# Fitting a nanobody to a Fusarium RanBP2-type domain

The surface this nanobody covers is made of short strands and the loops around them. Leucine and aromatic side chains offer nonpolar patches, while asparagines, lysines and a glycine-rich tail supply polar groups. It belongs to a RanBP2-type domain-containing protein from Fusarium, and the sequence here may be just one domain of that protein.

Target sequence: MIETYDKPPETILFWQCRQRLDTKTKCKYLNNKENMTCNGCKSKRGKGDVALDQYKRKIGVLQKVEGVVEYWEHLEPKDSIQEGGTGV

Starting nanobody: QVKLQQSGGGLVQPGGSLRLSCAASESKFRKADRGWYRQAPGNQRELVATILSDGEPLYADSVKGRFTISRDNAKNTVYLQMNNLEPGDTAVYYCNLFRNDIGEGVYDYWGQGTQVTVSS

Predicted starting complex, target first:
């Protein structure tokens, strides 16, 4: 059971896009927290996208979007993001 | 693997200027997000400035109007122009490269650090 909150973690500075581009590839673009559209692939911020703090540590995951409301899992800070952070 | 080579830094009087440089070893990351962080003794490493792949700069409030981040994609180099330096800017400055390309393993790279000291 994943507990979610209707806002990203308060220490968010960036988010990494994780939207699927094709059967093999997910986006990895880094975006400012205030942008709601990925500067790389142009997808709206959505399920699977990753919240990062100023040290680029993973601190949250967007779990679902209902209308204009985003629901974020909040995580304890971890090391900087790495390849293989995708779930399939 | 990306290697980041920093240059610049040193000792300067208050009100002075310095320019930091950070060259990346591989040209395929010329559009990567770049940044500068700093760390003073006893403090956490803190963000100073970033410049994203689309050229958008982001500055810490403490350096806005005094520092300018820029990049030269042909040389794979990011710069930090530091003007009107204050003693509070004394720190080790680290450049950062964040890979935002698809299918790569390690995303985050750091330079070796450059000391900046602002003292009369």
């Amino acid at each position: 059971m994943i507990e979610t909150y209707d806002k990203p973690p308060e220490t968010i500075l960036f988010w990494q896009c994780r939207q699927r581009l094709d059967t093999k590839t997910k986006c990895k673009y880094l975006n400012n927290k205030e942008n709601m559209t990925c500067n790389g692939c142009k997808s709206k911020r959505g399920k699977g996208d990753v919240a990062l703090d100023q040290y680029k540590r993973k601190i949250g995951v967007l779990q679902k979007v209902e209308g204009v409301v985003e629901y974020w899992e909040h995580l304890e800070p971890k090391d900087s993001i790495q390849e293989g952070g995708t779930g399939v | 693997q990306v290697k980041l080579q920093q240059s610049g830094g040193g000792l300067v009087q208050p009100g002075g200027s310095l320019r930091l440089s950070c060259a990346a070893s591989e040209s395929k990351f010329r559009k990567a997000d770049r940044g500068w962080y700093r760390q003073a003794p006893g403090n956490q490493r803190e963000l100073v400035a970033t410049i994203l792949s689309d050229g958008e700069p982001l500055y810490a409030d403490s350096v806005k109007g005094r520092f300018t981040i820029s990049r030269d994609n042909a040389k794979n180099t990011v710069y930090l122009q530091m003007n009107n330096l204050e003693p509070g800017d004394t720190a080790v400055y680290y450049c950062n490269l964040f890979r935002n390309d698809i299918g790569e393993g390690v995303y985050d790279y750091w330079g070796q650090g450059t000391q900046v000291t602002v003292s009369s």

Residues are numbered sequentially along each chain, without an antibody numbering scheme. All structures and outcomes come from computer predictions assessed at the interface, with nothing measured. Each variant is built on and compared with the template, the best design so far. The first template is the starting nanobody, which cannot be placed on the target with confidence.

## Aspartate 108 to asparagine

Changing aspartate 108 to asparagine in CDR3 gives higher predicted affinity. The binder now has a defined pose, with Asn108 grazing the target's Tyr55, Lys56, Ile81, Gln82 and Glu83. Asparagine keeps aspartate's shape, drops its charge and adds a hydrogen bond donor, which may suit a position near a target glutamate. This variant becomes the template.

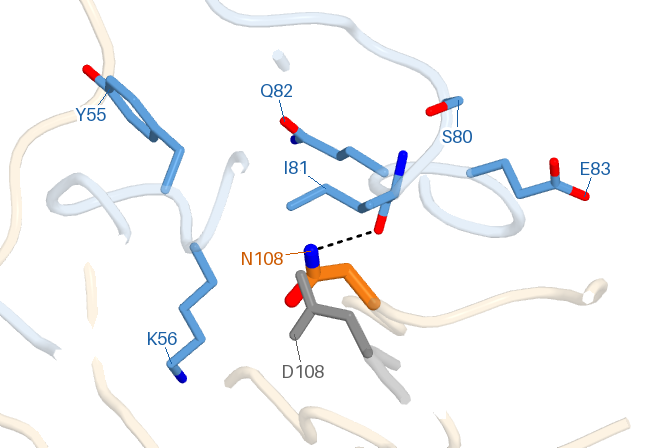
Aspartate 108 to asparagine near target Tyr55, Lys56 and Glu83, with the old side chain gray, the new one orange and target residues blue. These views use one predicted model apiece and draw its polar contacts as dashes; the description keeps to bonds found in a majority of the models.

## Phenylalanine 98 to aspartate, glycine 105 to leucine

Two CDR3 substitutions, phenylalanine 98 to aspartate and glycine 105 to leucine, make a variant that is inferior by the score. In the template, Phe98 rests against the target's Leu30 and Lys56, while Gly105 has no lasting contact. The variant has no reliable pose. Either a charge beside the target leucine or a less flexible loop could be responsible.

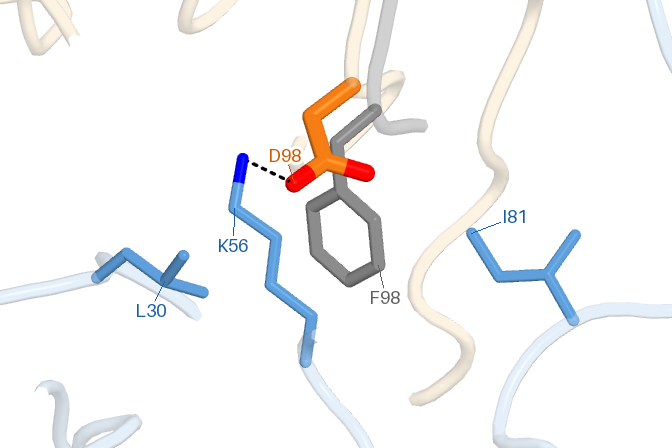
Phenylalanine 98 to aspartate, with target Leu30, Lys56 and Ile81.

## Phenylalanine 98 to glutamate

Predicted affinity is lower with phenylalanine 98 to glutamate alone, and the pose becomes uncertain. An acid might seem a natural partner for target Lys56, but the ring it replaces also touches target Leu30. Burying a carboxylate there probably costs more than a salt bridge could repay.

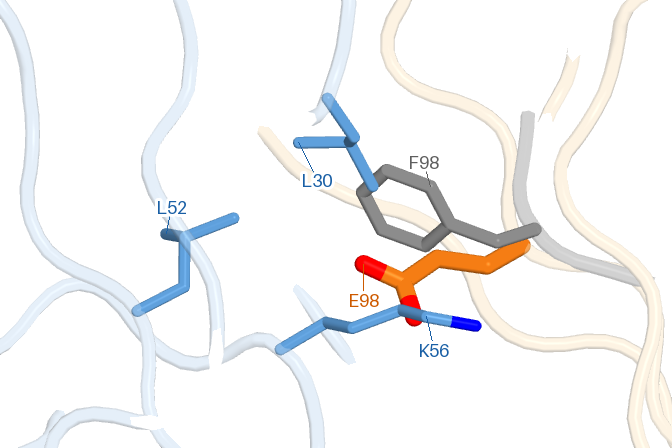
Phenylalanine 98 to glutamate, laid onto the template's pose, with target Leu30, Leu52 and Lys56.

## Aspartate 54 to glutamate, asparagine 96 to leucine

Combining aspartate 54 to glutamate in CDR2 with asparagine 96 to leucine in CDR3 lowers predicted affinity. The template's Asp54 hydrogen bonds to target Asn39, and its Asn96 brushes target Lys56. The variant cannot be placed confidently. A longer acid may overshoot its partner, though the leucine could equally be at fault.

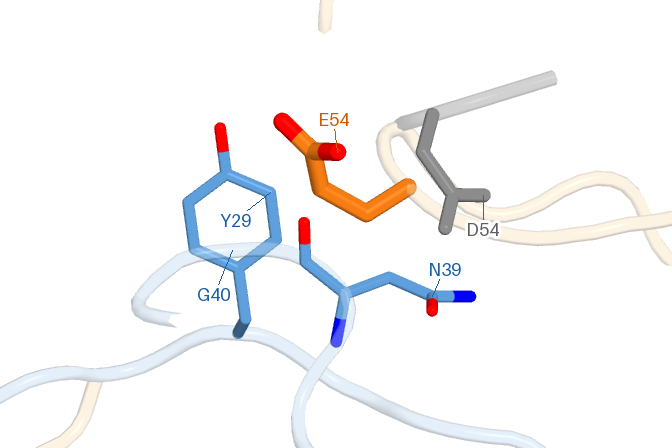
Aspartate 54 to glutamate, laid onto the template's pose, with target Tyr29, Asn39 and Gly40.

## Phenylalanine 98 to isoleucine, isoleucine 102 to tryptophan

With phenylalanine 98 to isoleucine and isoleucine 102 to tryptophan, both in CDR3, the design is inferior by the score. Beforehand, Phe98 meets the target's Leu30 and Lys56, and Ile102 lies against its Gln16 and Arg18. Afterwards no dependable pose emerges. Both positions stay hydrophobic, so shape may be the difficulty, whether the branching at 98 or the bulk at 102.

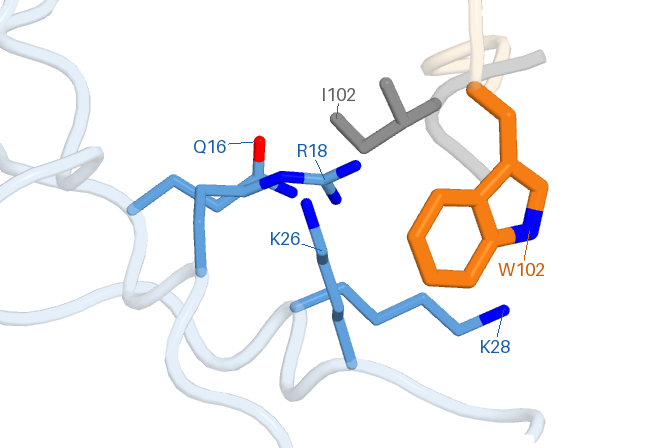
Isoleucine 102 to tryptophan, with target Gln16, Arg18, Lys26 and Lys28.

## Aspartate 54 to glycine, glutamate 56 to glutamine

Predicted affinity falls when CDR2 takes aspartate 54 to glycine and glutamate 56 to glutamine. Both template acids hydrogen bond to target Asn39, and Glu56 also bonds to target Asn35. Glycine has no side chain to offer, and glutamine trades one accepting oxygen for a donor. Disturbing this small network may explain why the pose is no longer clear.

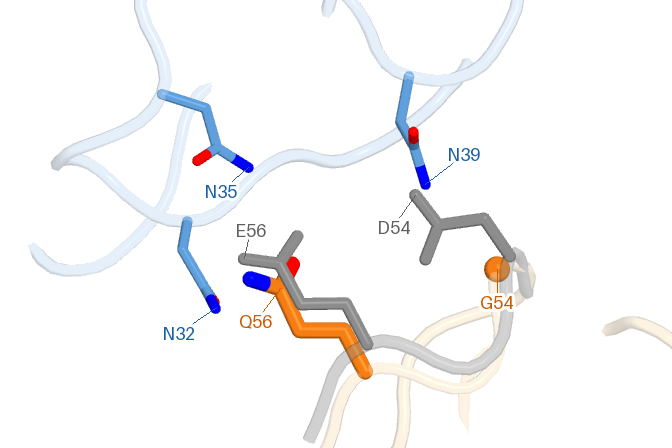
Glutamate 56 to glutamine and aspartate 54 to glycine, with target Asn32, Asn35 and Asn39.

## Phenylalanine 98 to aspartate

On its own, phenylalanine 98 to aspartate gives much lower predicted affinity. The ring that met the target's Leu30 and Lys56 is gone, and so is any trustworthy pose. This substitution does harm without help from a leucine at binder position 105. Like the glutamate result, it suggests that this partly nonpolar spot suits an acid poorly.

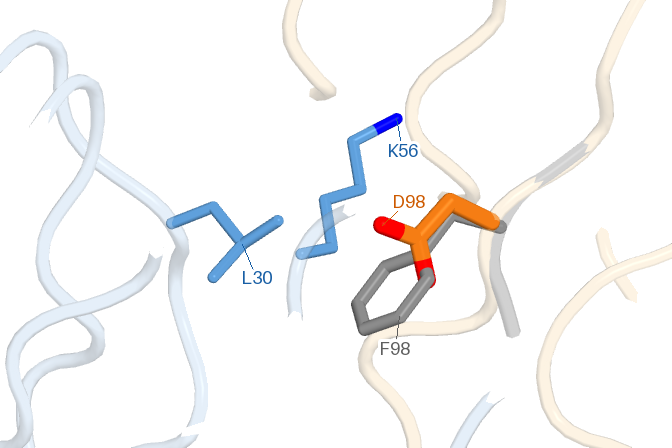
Phenylalanine 98 to aspartate, laid onto the template's pose, with target Leu30 and Lys56.

## Aspartate 33 to glutamate

Lengthening a CDR1 side chain, aspartate 33 to glutamate, leaves the design inferior by the score. Asp33 sits against target Leu30 in the template, whereas the variant's placement is uncertain. The charge is unchanged, so there may simply be little room for an extra methylene.

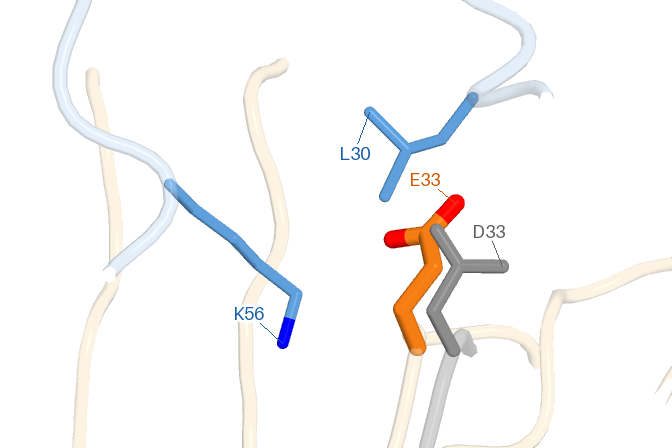
Aspartate 33 to glutamate, with target Leu30 and Lys56.

## Serine 53 to arginine, phenylalanine 98 to alanine

Pairing serine 53 to arginine in CDR2 with phenylalanine 98 to alanine in CDR3 raises predicted affinity. Where Ser53 only skims target Tyr29, Arg53 lies against it, as arginine's long side chain and flat tip often do with aromatic rings. Ala98 keeps contact with target Lys56 but gives up Leu30.

The pose shifts. The binder's Tyr37 gains a hydrogen bond to target Lys56, its Leu47 meets target Phe14, and its Asn100 reaches target Leu30. The ring at 98 is therefore dispensable in this context, and a small neutral residue may let the binder settle differently. Neither substitution can take sole credit, and both enter the template.

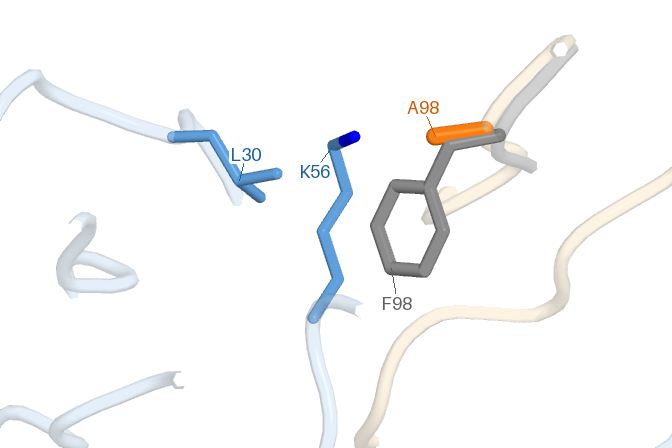
Phenylalanine 98 to alanine, with target Leu30 and Lys56.

## Threonine 50 to isoleucine, leucine 58 to glutamine

The CDR2 pair threonine 50 to isoleucine and leucine 58 to glutamine has lower predicted affinity. In the template, Thr50 contacts target Phe14, and Leu58 contacts target Leu13 and Asn32. The variant adopts a different pose: Ile50 just reaches target Lys56, while Gln58 meets the target's Tyr29 and Leu30 and hydrogen bonds to the latter's backbone. That bond apparently fails to make up for leaving the target's Leu13 and Phe14.

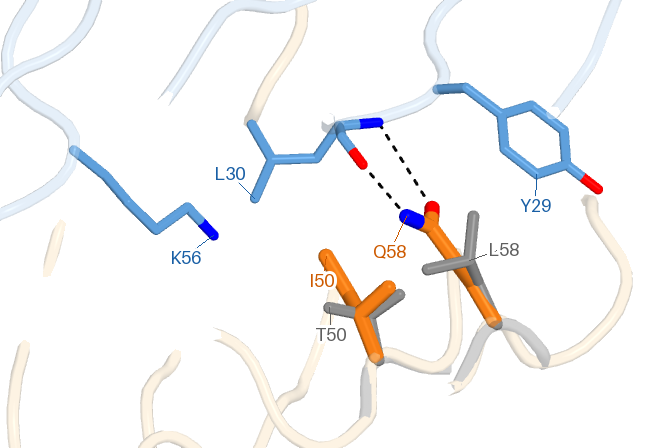
Leucine 58 to glutamine and threonine 50 to isoleucine, with the old binder laid onto the new pose beside target Tyr29, Leu30 and Lys56.

## Isoleucine 102 to arginine

Switching isoleucine 102 to arginine in CDR3 proves inferior by the score. In the current pose, neither residue touches the target consistently, so direct contacts do not explain the result. Elsewhere, binder Leu47 loses target Phe14 and binder Asn100 loses target Leu30, hinting at an indirect effect.

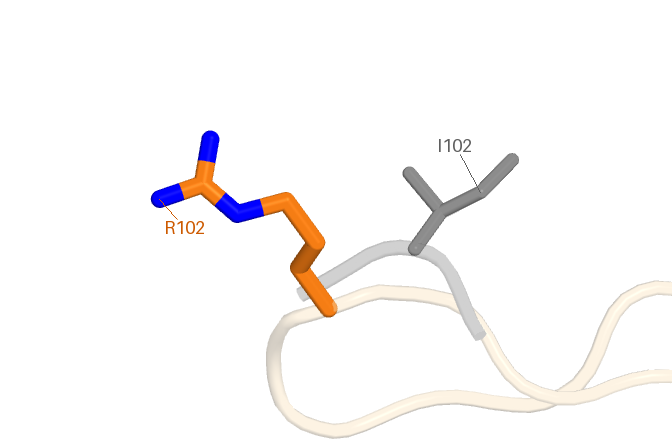
Isoleucine 102 to arginine, with no target residue close enough to draw.

## Leucine 52 to tyrosine, proline 57 to tyrosine

Predicted affinity is far lower after leucine 52 to tyrosine and proline 57 to tyrosine in CDR2. The template's Leu52 nestles against the target's Phe14, Leu30 and Asn31, and Pro57 lightly touches target Asn32. No convincing pose survives. The large rings may crowd this surface, or the loop may miss proline's rigidity.

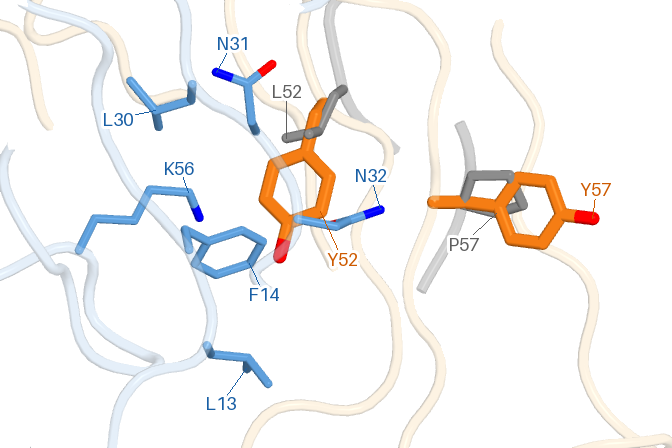
Leucine 52 to tyrosine and proline 57 to tyrosine, laid onto the template's pose, with target Phe14, Leu30, Asn31 and Asn32.

## Arginine 53 to serine, aspartate 101 to threonine

Reverting arginine 53 to serine in CDR2, together with aspartate 101 to threonine in CDR3, is markedly inferior by the score. Contact between binder position 53 and target Tyr29 becomes glancing again. Asp101 only brushed target Lys28, whereas Thr101 hydrogen bonds through its backbone to target Gln16. Binder Leu47 and Asn100 again let go of the target's Phe14 and Leu30. This fits a useful role for the arginine, though the threonine may share the blame.

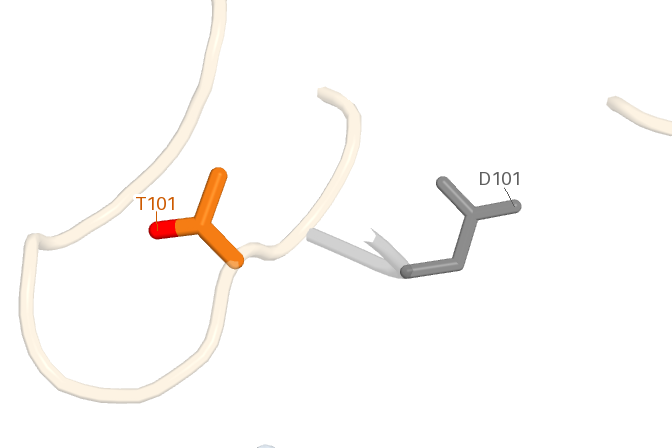
Aspartate 101 to threonine, with the old binder laid onto the new pose and no target residue close enough to draw.

## Valine 106 to tyrosine

Changing valine 106 to tyrosine in CDR3 makes predicted affinity much lower. Val106 fits against the target's Leu30 and Lys56, but the tyrosine variant has no well-supported pose. A space that suits a compact hydrophobic group is probably too tight for a phenol ring.

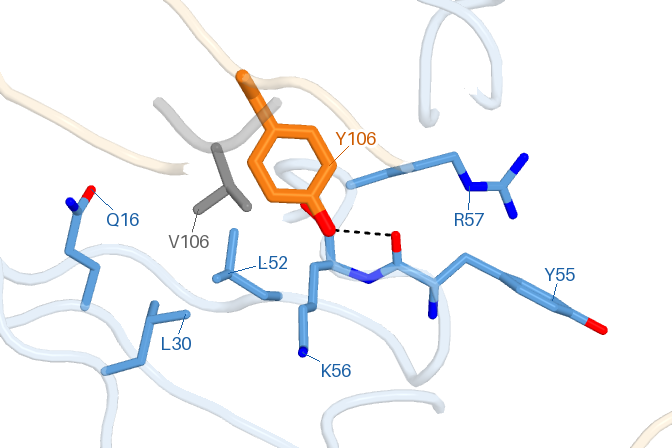
Valine 106 to tyrosine, with target residues including Leu30, Tyr55 and Lys56.

## Leucine 52 to asparagine

The CDR2 substitution leucine 52 to asparagine is superior by the score. Leu52 lay against the target's Phe14, Leu30 and Asn31, whereas Asn52 makes only light contact with its Asn32, Asn35 and Asn39.

The pose shifts again. Binder Asn100 gains contact with target Tyr29 and a hydrogen bond to the backbone of target Leu30, and binder Gln44 meets target Tyr55. Meanwhile, binder Tyr37 loses its interactions with the target's Gln54, Tyr55 and Lys56. A small amide suits asparagine-rich surroundings, but the benefit probably comes from the wider rearrangement. This variant becomes the template.

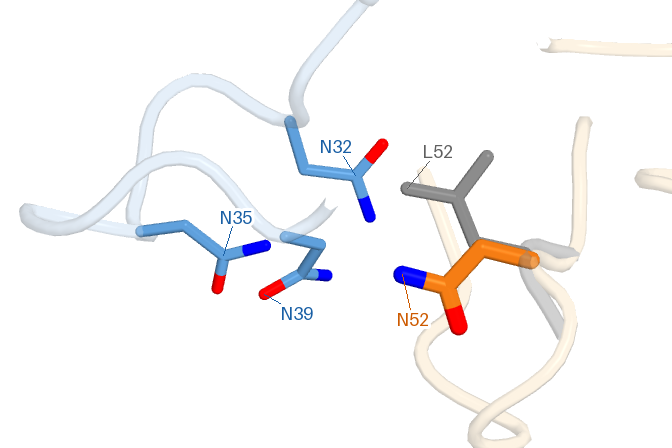
Leucine 52 to asparagine, with the old binder laid onto the new pose beside target Asn32, Asn35 and Asn39.

## Asparagine 100 to tyrosine

With asparagine 100 to tyrosine in CDR3, predicted affinity is lower. Tyr100 keeps contact with the target's Tyr29 and Leu30 and adds Lys28, but loses the hydrogen bond to the Leu30 backbone.

As the pose shifts, binder Ile102 leaves the target's Cys27 and Gly40, and binder Gln44 leaves target Tyr55. The framework's Tyr37, Arg45 and Leu47 pick up interactions with target Gln54 or Tyr55. Those gains appear insufficient, suggesting that the asparagine's hydrogen bond helps position CDR3.

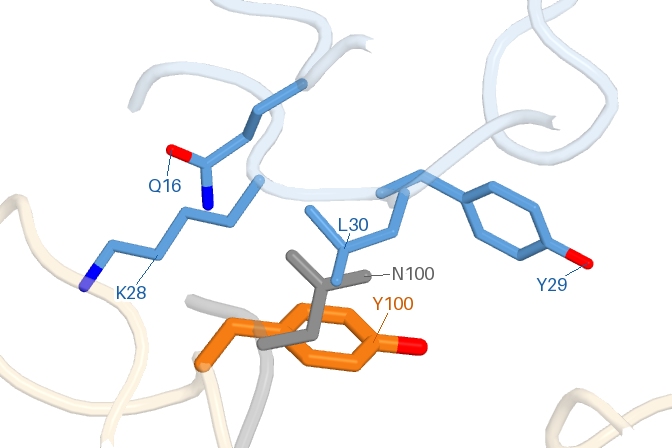
Asparagine 100 to tyrosine, with the old binder laid onto the new pose beside target Lys28, Tyr29 and Leu30.

## The resulting nanobody

The best design carries leucine 52 to asparagine, serine 53 to arginine, phenylalanine 98 to alanine and aspartate 108 to asparagine. Its predicted affinity is far higher than that of the start, although the modelled interface is only moderately confident.

Final sequence: QVKLQQSGGGLVQPGGSLRLSCAASESKFRKADRGWYRQAPGNQRELVATINRDGEPLYADSVKGRFTISRDNAKNTVYLQMNNLEPGDTAVYYCNLARNDIGEGVYNYWGQGTQVTVSS

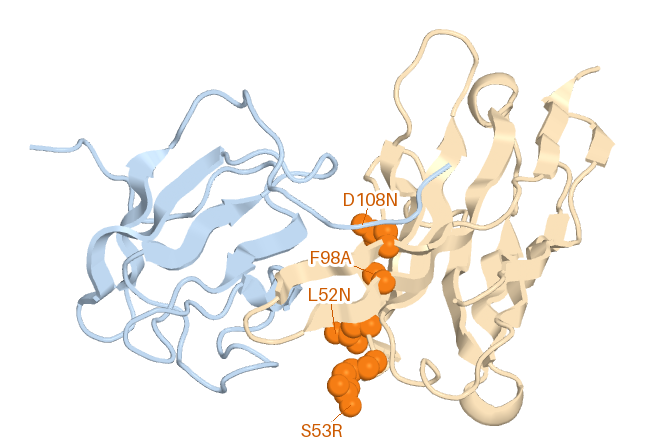
The whole final complex, with the target pale blue, the binder pale orange and side chains that differ from the start as orange spheres.

## What this target wants

The predictions favor compact side chains around target Leu30. The binder's Val106 supplies a small hydrophobic group there, and its Asn100 both touches the leucine and hydrogen bonds to its backbone. Binder Leu47 and Leu58 cover the target's Leu13 and Phe14, while Ile102 lies against its Leu21, Cys27 and Gly40.

Polar contacts secure the edges. Binder Glu56 hydrogen bonds to the target's Asn32 and Asn35, and binder Gly103 pairs backbones with target Cys27. The favored neutral amide at binder position 108 bonds to target Glu83, and the backbones of Val106 and Asn108 join the target's tail at Gly84, with Asn108 also reaching Thr86. The binder's Tyr107, Trp110 and Tyr94 line that tail. One possible weakness remains untested: binder Lys64 sits near the like-charged target Lys33.

The predictions also favor asparagine at binder position 52, and arginine at 53 together with alanine at 98, apparently in part for how they seat the whole nanobody. They argue against acids at 98, a longer acid at 33, arginine at 102, and tyrosine at 100 or 106.